Biochemist: The target is small ribosomal subunit protein bS16 from Bacillota: MIKIRLARLGAKKKPIYRVVVADVRNARNNGRPVATIGQYDPAKSLSEALTVDTEAALEWLGKGAQPTDTIRSLFKRAGIMAQFEASKK

The starting design is a 92-residue minibinder: SIFEGMSLSELFGILGNNLNQALQRPGKSLSTVIKAIKAFRKRASEISPEFRKLNKELYKLIKKDFKVSKKDQKKFKKLAKKIFKIIDKANQ

Computed backbone of the complex, before any changes:
């Protein structure tokens, strides 16, 4: 099972996140990222806060990767969900 | 184009995300930005004259190679900042 989620960087007062893809099929590797496809810095303005590699995101979604609710909202903001739905014809 | 059926909010999101990537990775392909600009052009009555002008300037910078050349990086950054302000205001 492949999930797309946020991973927090460090224990700072102003957290920055990576958008990661994680494979949880093997419990020994649960939570270890397979890929990092973006960054989310909530302290920045709306248009600058989120950067996601759209091509990578579409590829993982097409393989059945399951975004968390937070990732689904961020991907909607970045137009990735709209692009994914359109690509299914 | 698949972008013609999208909301303005979705198109703004696509534009902003791809511009952010290109600012962090010079040389990243901006073919998706071209598609978004063309979708905005078909909906010109729904966007401000200022935004239409910025889209034209952006198109001129990237249309040849779907990339911003090294010599144009400073101009690109200034243009992107103006576009981000419009996107942020539209999404408030």
């Amino acid at each position: 099972m492949i999930k797309i989620r946020l991973a927090r960087l460090g224990a700072k007062k102003k957290p920055i996140y990576r958008v990661v893809v994680a494979d949880v099929r093997n419990a020994r590797n649960n939570g270890r990222p397979v890929a990092t496809i973006g960054q989310y810095d909530p302290a920045k303005s709306l248009s600058e806060a989120l950067t996601v590699d759209t091509e990578a995101a579409l590829e993982w979604l097409g393989k059945g990767a399951q975004p968390t609710d937070t990732i689904r909202s961020l991907f909607k903001r970045a137009g990735i969900m709209a692009q994914f739905e359109a690509s299914k014809k | 184009s698949i972008f013609e059926g999208m909301s303005l909010s979705e198109l703004f999101g696509i534009l902003g995300n791809n511009l952010n990537q290109a600012l962090q990775r010079p040389g990243k392909s901006l073919s998706t930005v071209i598609k978004a600009i063309k979708a905005f052009r078909k909906r010109a009555s729904e966007i401000s004259p200022e935004f239409r002008k910025l889209n034209k300037e952006l198109y001129k910078l990237i249309k040849k190679d779907f990339k911003v050349s090294k010599k144009d990086q400073k101009k690109f950054k200034k243009l992107a900042k103006k576009i981000f302000k419009i996107i942020d205001k539209a999404n408030q």

Where do they meet?

Structural biologist: Binder helix 1 lies against target strand residues Thr51 and Val52 and the stretch from Ala78 to Gln83. Binder helix 4 meets target Ser45, Ser47 and Glu48. Nothing here is measured in a lab: structures and outcomes are both computed. Each step is compared with the template, the best design so far.

Biochemist: Binder Asp88, in helix 4, hydrogen-bonds to target Ser45 and Ser47. Is D88S a predicted gain, a loss or neutral for binding?

Structural biologist: A large loss, with no reliable placement of the binder. Serine probably lacks the reach and charge to hold both target hydroxyls and the Ser47 backbone.

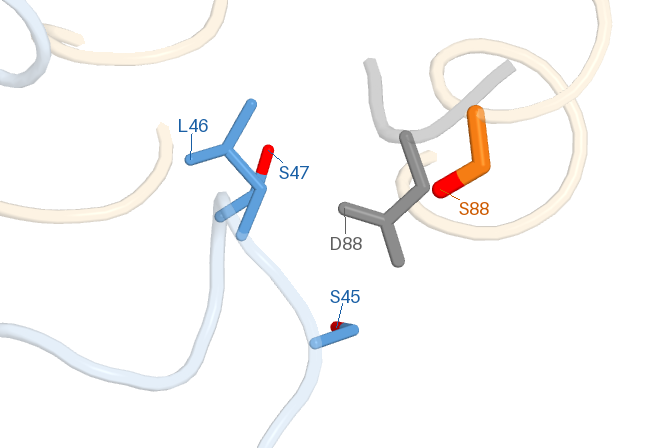
D88S beside target Ser45, Leu46 and Ser47, with the old side chain gray, the new one orange and target residues blue. Dashes in these pictures mark polar contacts in a single prediction; the text goes by what most predictions agree on, which may be fewer bonds.

Biochemist: In binder helix 1, Ile14 rests on target Gly79 and Gln83, while Gln21 contacts target Thr51 and hydrogen-bonds to the Val52 backbone. Does I14L/Q21K improve predicted binding?

Structural biologist: No, it is far worse, and the complex becomes uncertain. Altered branching or the new positive charge could be responsible.

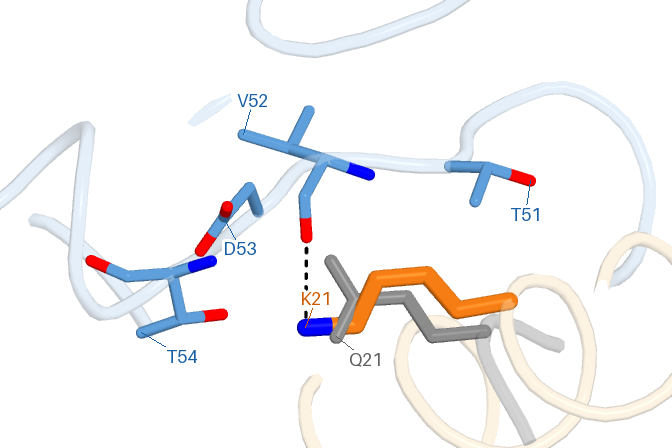
Q21K beside target Thr51 through Thr54.

Biochemist: Binder Gln24, in helix 1, only grazes target Thr51. Tell me plainly whether Q24M is expected to help or harm.

Structural biologist: Neither, really. Methionine settles against that threonine, but extra packing there seems to add little, and the template stays.

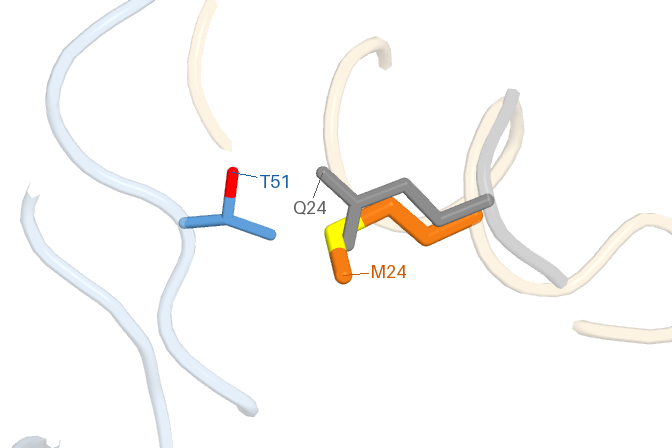
Q24M beside target Thr51.

Biochemist: Binder Asn17, in helix 1, hydrogen-bonds to target Thr54 and the Val52 backbone. How would you label N17L/Q24E, which also replaces that grazing glutamine?

Structural biologist: A large predicted loss, leaving no trustworthy pose. Leucine's side chain cannot make those hydrogen bonds, a plausible cause, though the glutamate may contribute.

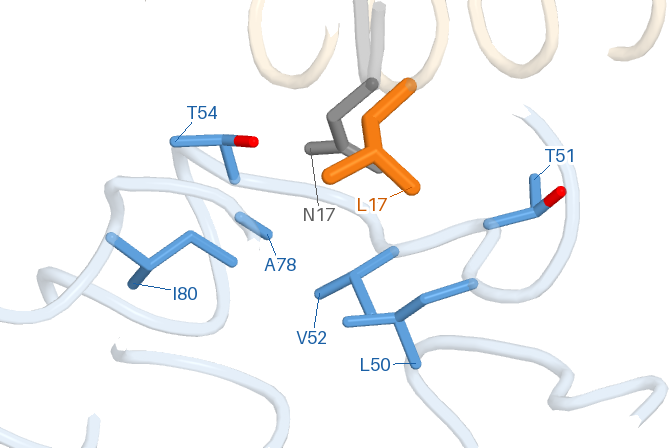
N17L among target Val52, Thr54, Ala78 and Ile80.

Biochemist: Binder Asn20, in helix 1, hydrogen-bonds to the target's Ser47 backbone and touches its Thr51. Does N20T improve modelled binding?

Structural biologist: No, it makes it much worse. Threonine keeps both contacts, and binder Ile14 adds a backbone hydrogen bond to target Ala78, so the contacts do not explain the drop.

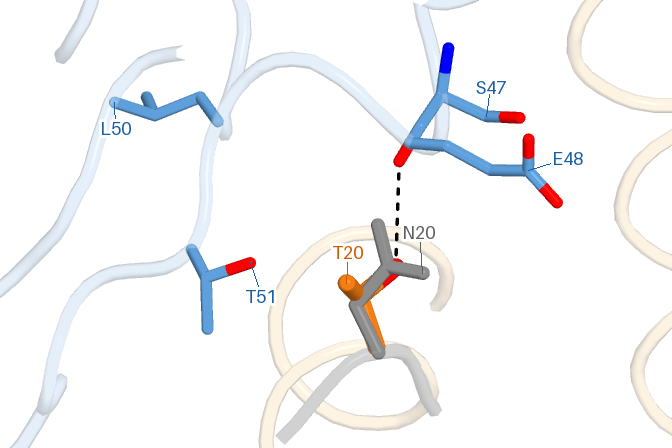
N20T near target Ser47, Leu50 and Thr51.

Biochemist: N18S/D88Y replaces binder Asn18, which brushes target Thr54 from helix 1, and the aspartate bonded to the target serines. Does it help or harm the prediction?

Structural biologist: It harms it greatly, and no dependable arrangement emerges. Tyrosine may be too bulky for that polar site and, like serine, lacks the charge, but its effect is not isolated.

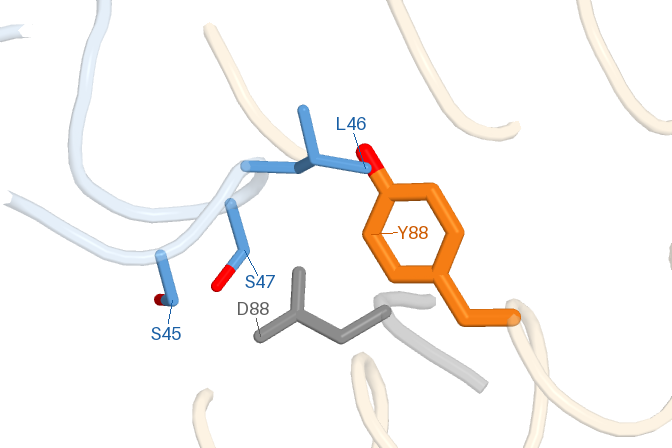
D88Y beside target Ser45, Leu46 and Ser47.

Biochemist: Binder Ile2, in the opening loop, touches target Ala86, and binder Gly13, in helix 1, skims target Arg77 through Gly79. Is I2F/G13Y a gain, a loss or neutral?

Structural biologist: A large computed loss, with the binder's position unresolved. A ring replacing glycine might push the helix off the target, although the phenylalanine could also interfere.

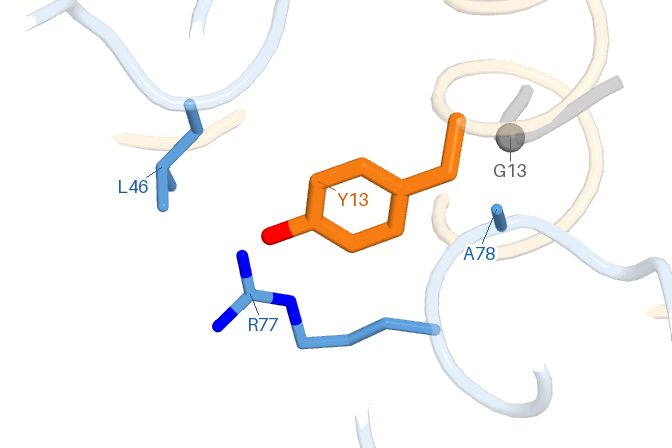
G13Y near target Leu46, Arg77 and Ala78.

Biochemist: Binder Ile87, in helix 4, leans on target Ser47. Does I87H improve predicted binding?

Structural biologist: No, it makes it worse. Histidine hydrogen-bonds to that serine and binder Asn91 meets target Leu46, but binder Asn17 loses its bond to the target's Val52 backbone. That may be a poor trade.

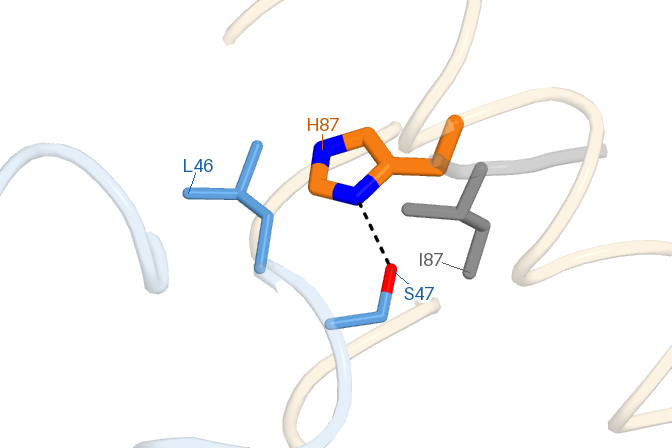
I87H beside target Leu46 and Ser47.

Biochemist: Binder Glu10, in helix 1, lies against target Ala82. Should we expect E10R to help or harm?

Structural biologist: To harm, severely, with no convincing complex predicted. A longer, positive side chain may be unwelcome near target Lys76 and Arg77.

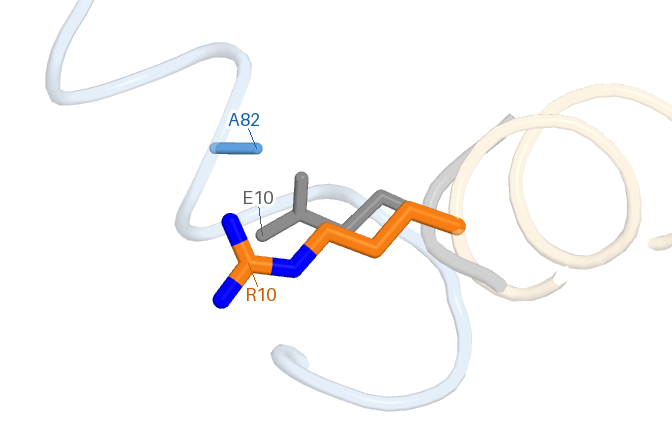
E10R beside target Ala82.

Biochemist: E10D/S29N shortens that same glutamate and changes binder Ser29, a loop residue without lasting target contact. Which label applies?

Structural biologist: Neutral in the prediction, so neither change is kept. Binder Asp10 still touches target Ala82, and binder Asn29 stays unengaged. Hydrogen bonds appear from binder Ile14 to target Ala78 and binder Gln24 to target Thr51, without evident benefit.

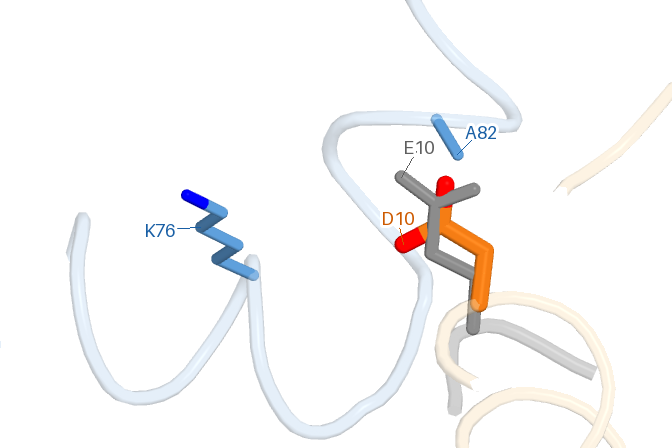
E10D near target Lys76 and Ala82.

Biochemist: Binder Gly16, in helix 1, hardly reaches target Ser47. Does G16A improve computed binding?

Structural biologist: Yes, and this becomes the template. Alanine sits against that serine, binder Ile14 gains the backbone bond to target Ala78, and binder Gln24 rests on target Thr51. The methyl group probably fills a small gap while steadying the helix.

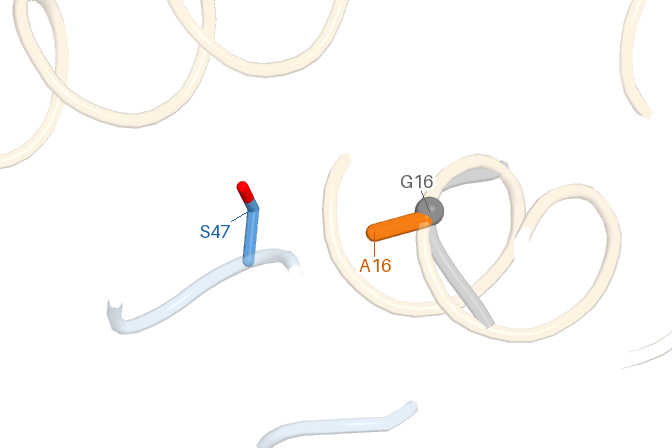
G16A beside target Ser47.

Biochemist: Binder Asn91, in helix 4, contacts target Leu46. Tell me whether N91F helps or harms predicted binding.

Structural biologist: Neither, really, so asparagine stays. Phenylalanine meets the same leucine and finds no new partner, which may be why.

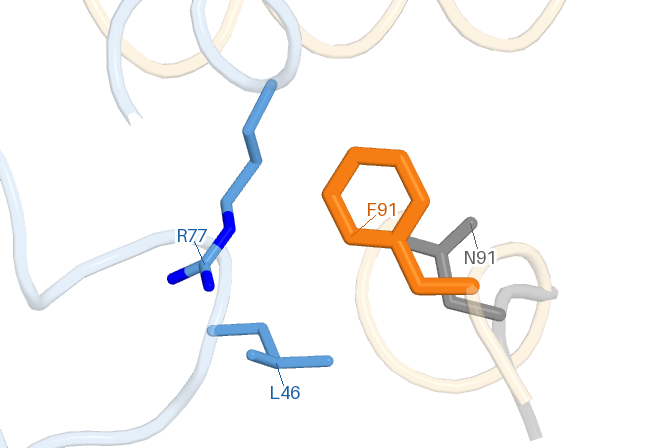
N91F near target Leu46 and Arg77.

Biochemist: Binder Ile14 contacts target Ala78, Gly79 and Gln83, and binder Asn17 bonds to target Val52 and Thr54. Label I14V/N17E as gain, loss or neutral.

Structural biologist: A large predicted loss, without a credible pose. Glutamate lacks asparagine's hydrogen-bond donor, and valine offers less packing surface than isoleucine. Either could matter.

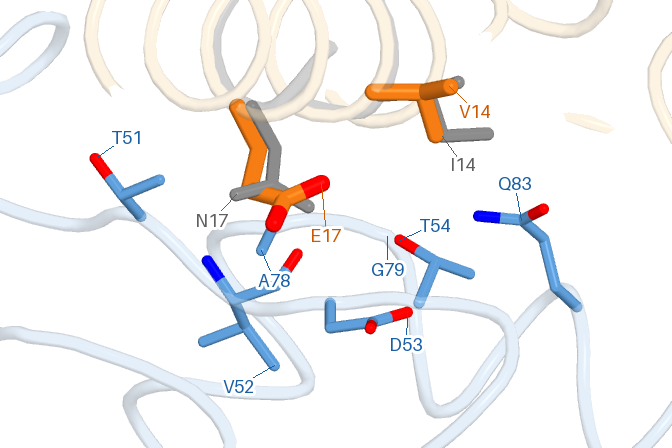
I14V/N17E laid onto the earlier design's pose, near target Val52, Thr54, Ala78 and Gln83.

Biochemist: Binder Glu10 still rests on target Ala82. Does E10D alone improve modelled binding?

Structural biologist: Yes, and it joins the template. Aspartate keeps that contact, and binder Phe84 gains a backbone hydrogen bond to target Ser47. A shorter acid may fit better here. The earlier neutral result included S29N and lacked G16A, and either difference might account for it.

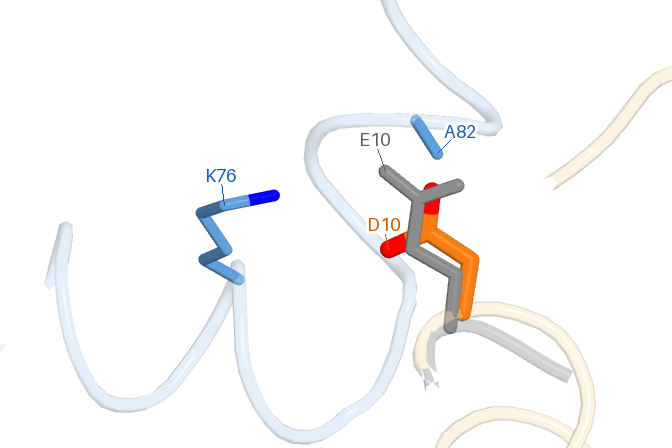
E10D with target Lys76 and Ala82.

Biochemist: Binder Ala36, in helix 2, has no consistent target contact, and binder Asn91 now just brushes target Leu46. Is A36V/N91M expected to help or harm?

Structural biologist: To help, and both changes enter the template. Methionine lies against target Leu46 and Arg77. Binder Asp88 adds a bond to the target's Leu46 backbone, though it sits near the like charge of target Glu48. A flexible chain may span this patch better than phenylalanine's ring, but binder Val36, still off the interface, could contribute through the fold.

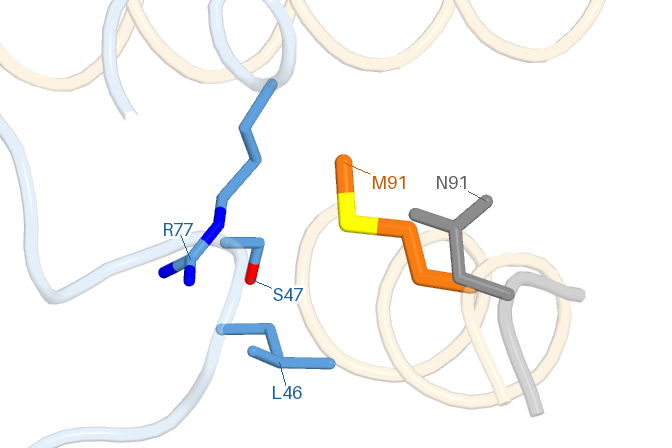
N91M near target Leu46, Ser47 and Arg77.

Biochemist: Binder Gln21 touches target Thr51 and Val52, hydrogen-bonding to the latter's backbone and to target Thr54. Is Q21V a gain, a loss or neutral?

Structural biologist: Neutral, as computed, and the template stands. Valine retains only the contact with target Thr51, suggesting that those hydrogen bonds are dispensable here.

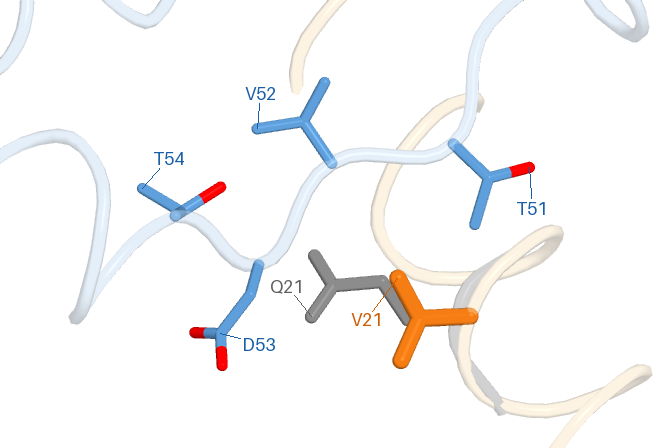
Q21V beside target Thr51 through Thr54.

Biochemist: Binder Phe84, in helix 4, covers target Ser47 and Glu48, with a backbone bond to the serine. Does F84N improve predicted binding?

Structural biologist: No, it is roughly neutral and is not kept. Asparagine preserves those contacts, so the ring seems unnecessary. Binder Asp88 no longer sits close to target Glu48, to no clear advantage.

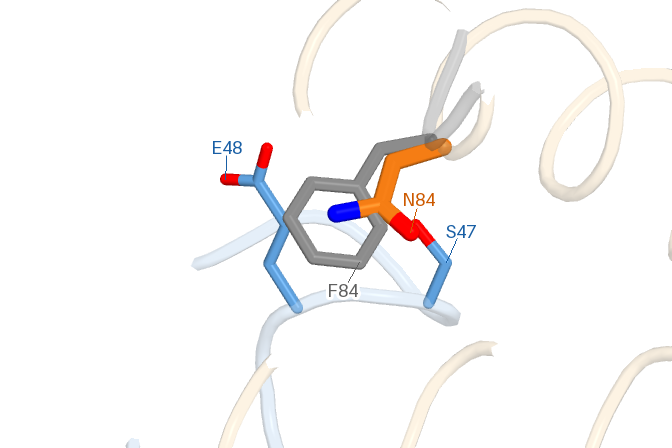
F84N beside target Ser47 and Glu48.

Biochemist: F84R/I87H replaces that phenylalanine and binder Ile87, which also touches target Ser47. Plainly, does it help or harm?

Structural biologist: It harms predicted binding. Both positions keep their contacts and arginine adds a salt bridge to target Glu48, but binder Asp88 loses its bond to the target's Leu46 backbone. Histidine is the likelier cause, since it also hurts alone in the starting design, though arginine is not cleared.

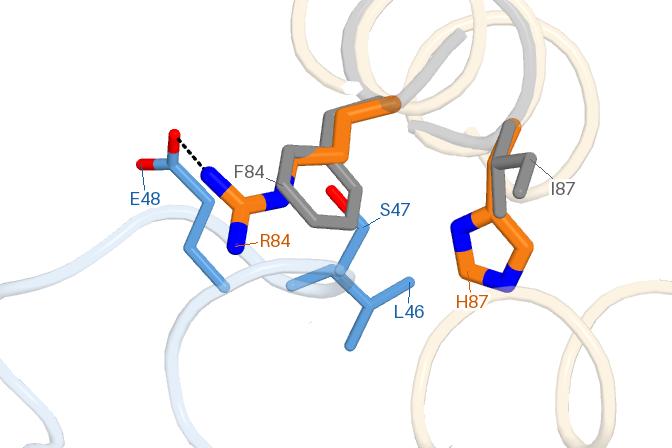
F84R/I87H near target Leu46, Ser47 and Glu48.

Biochemist: Which design ranks best overall?

Structural biologist: The one carrying E10D/G16A/A36V/N91M, with a confidently predicted interface that ranks far above the start: SIFEGMSLSDLFGILANNLNQALQRPGKSLSTVIKVIKAFRKRASEISPEFRKLNKELYKLIKKDFKVSKKDQKKFKKLAKKIFKIIDKAMQ

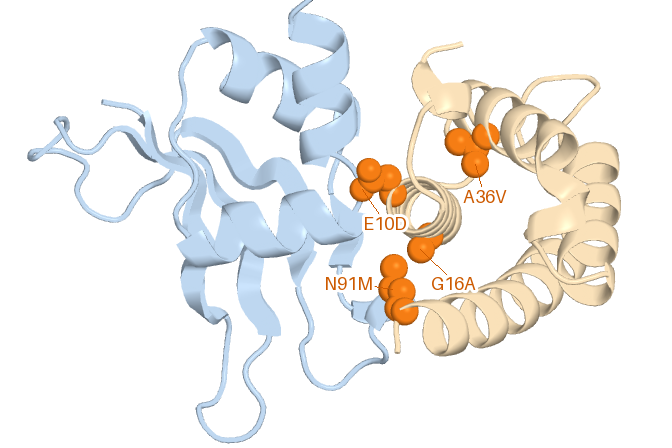
The final complex, with the target pale blue, the binder pale orange and side chains that differ from the start as orange spheres.

Biochemist: So what does this target want from a binder?

Structural biologist: The predictions favor short polar side chains that hydrogen-bond to the target's backbone and hydroxyls. Binder Asp88 serves target Ser45 through Ser47, binder Asn20 serves target Ser47 and Leu50, and binder Asn17 serves target Val52 and Thr54. The case for Asn17, as for binder Ile14 and Gly13, rests only on paired changes.

Around these, they favor alanine at binder position 16, a short acid at 10, isoleucine at 87, and methionine at 91 together with valine at 36. Binder positions 21, 24 and 84 tolerate valine, methionine and asparagine respectively. They disfavor arginine at 10, threonine at 20, histidine at 87, losing the acid at 88 and, less certainly, bulk at 13. An added hydrogen bond or salt bridge does not by itself ensure better predicted binding.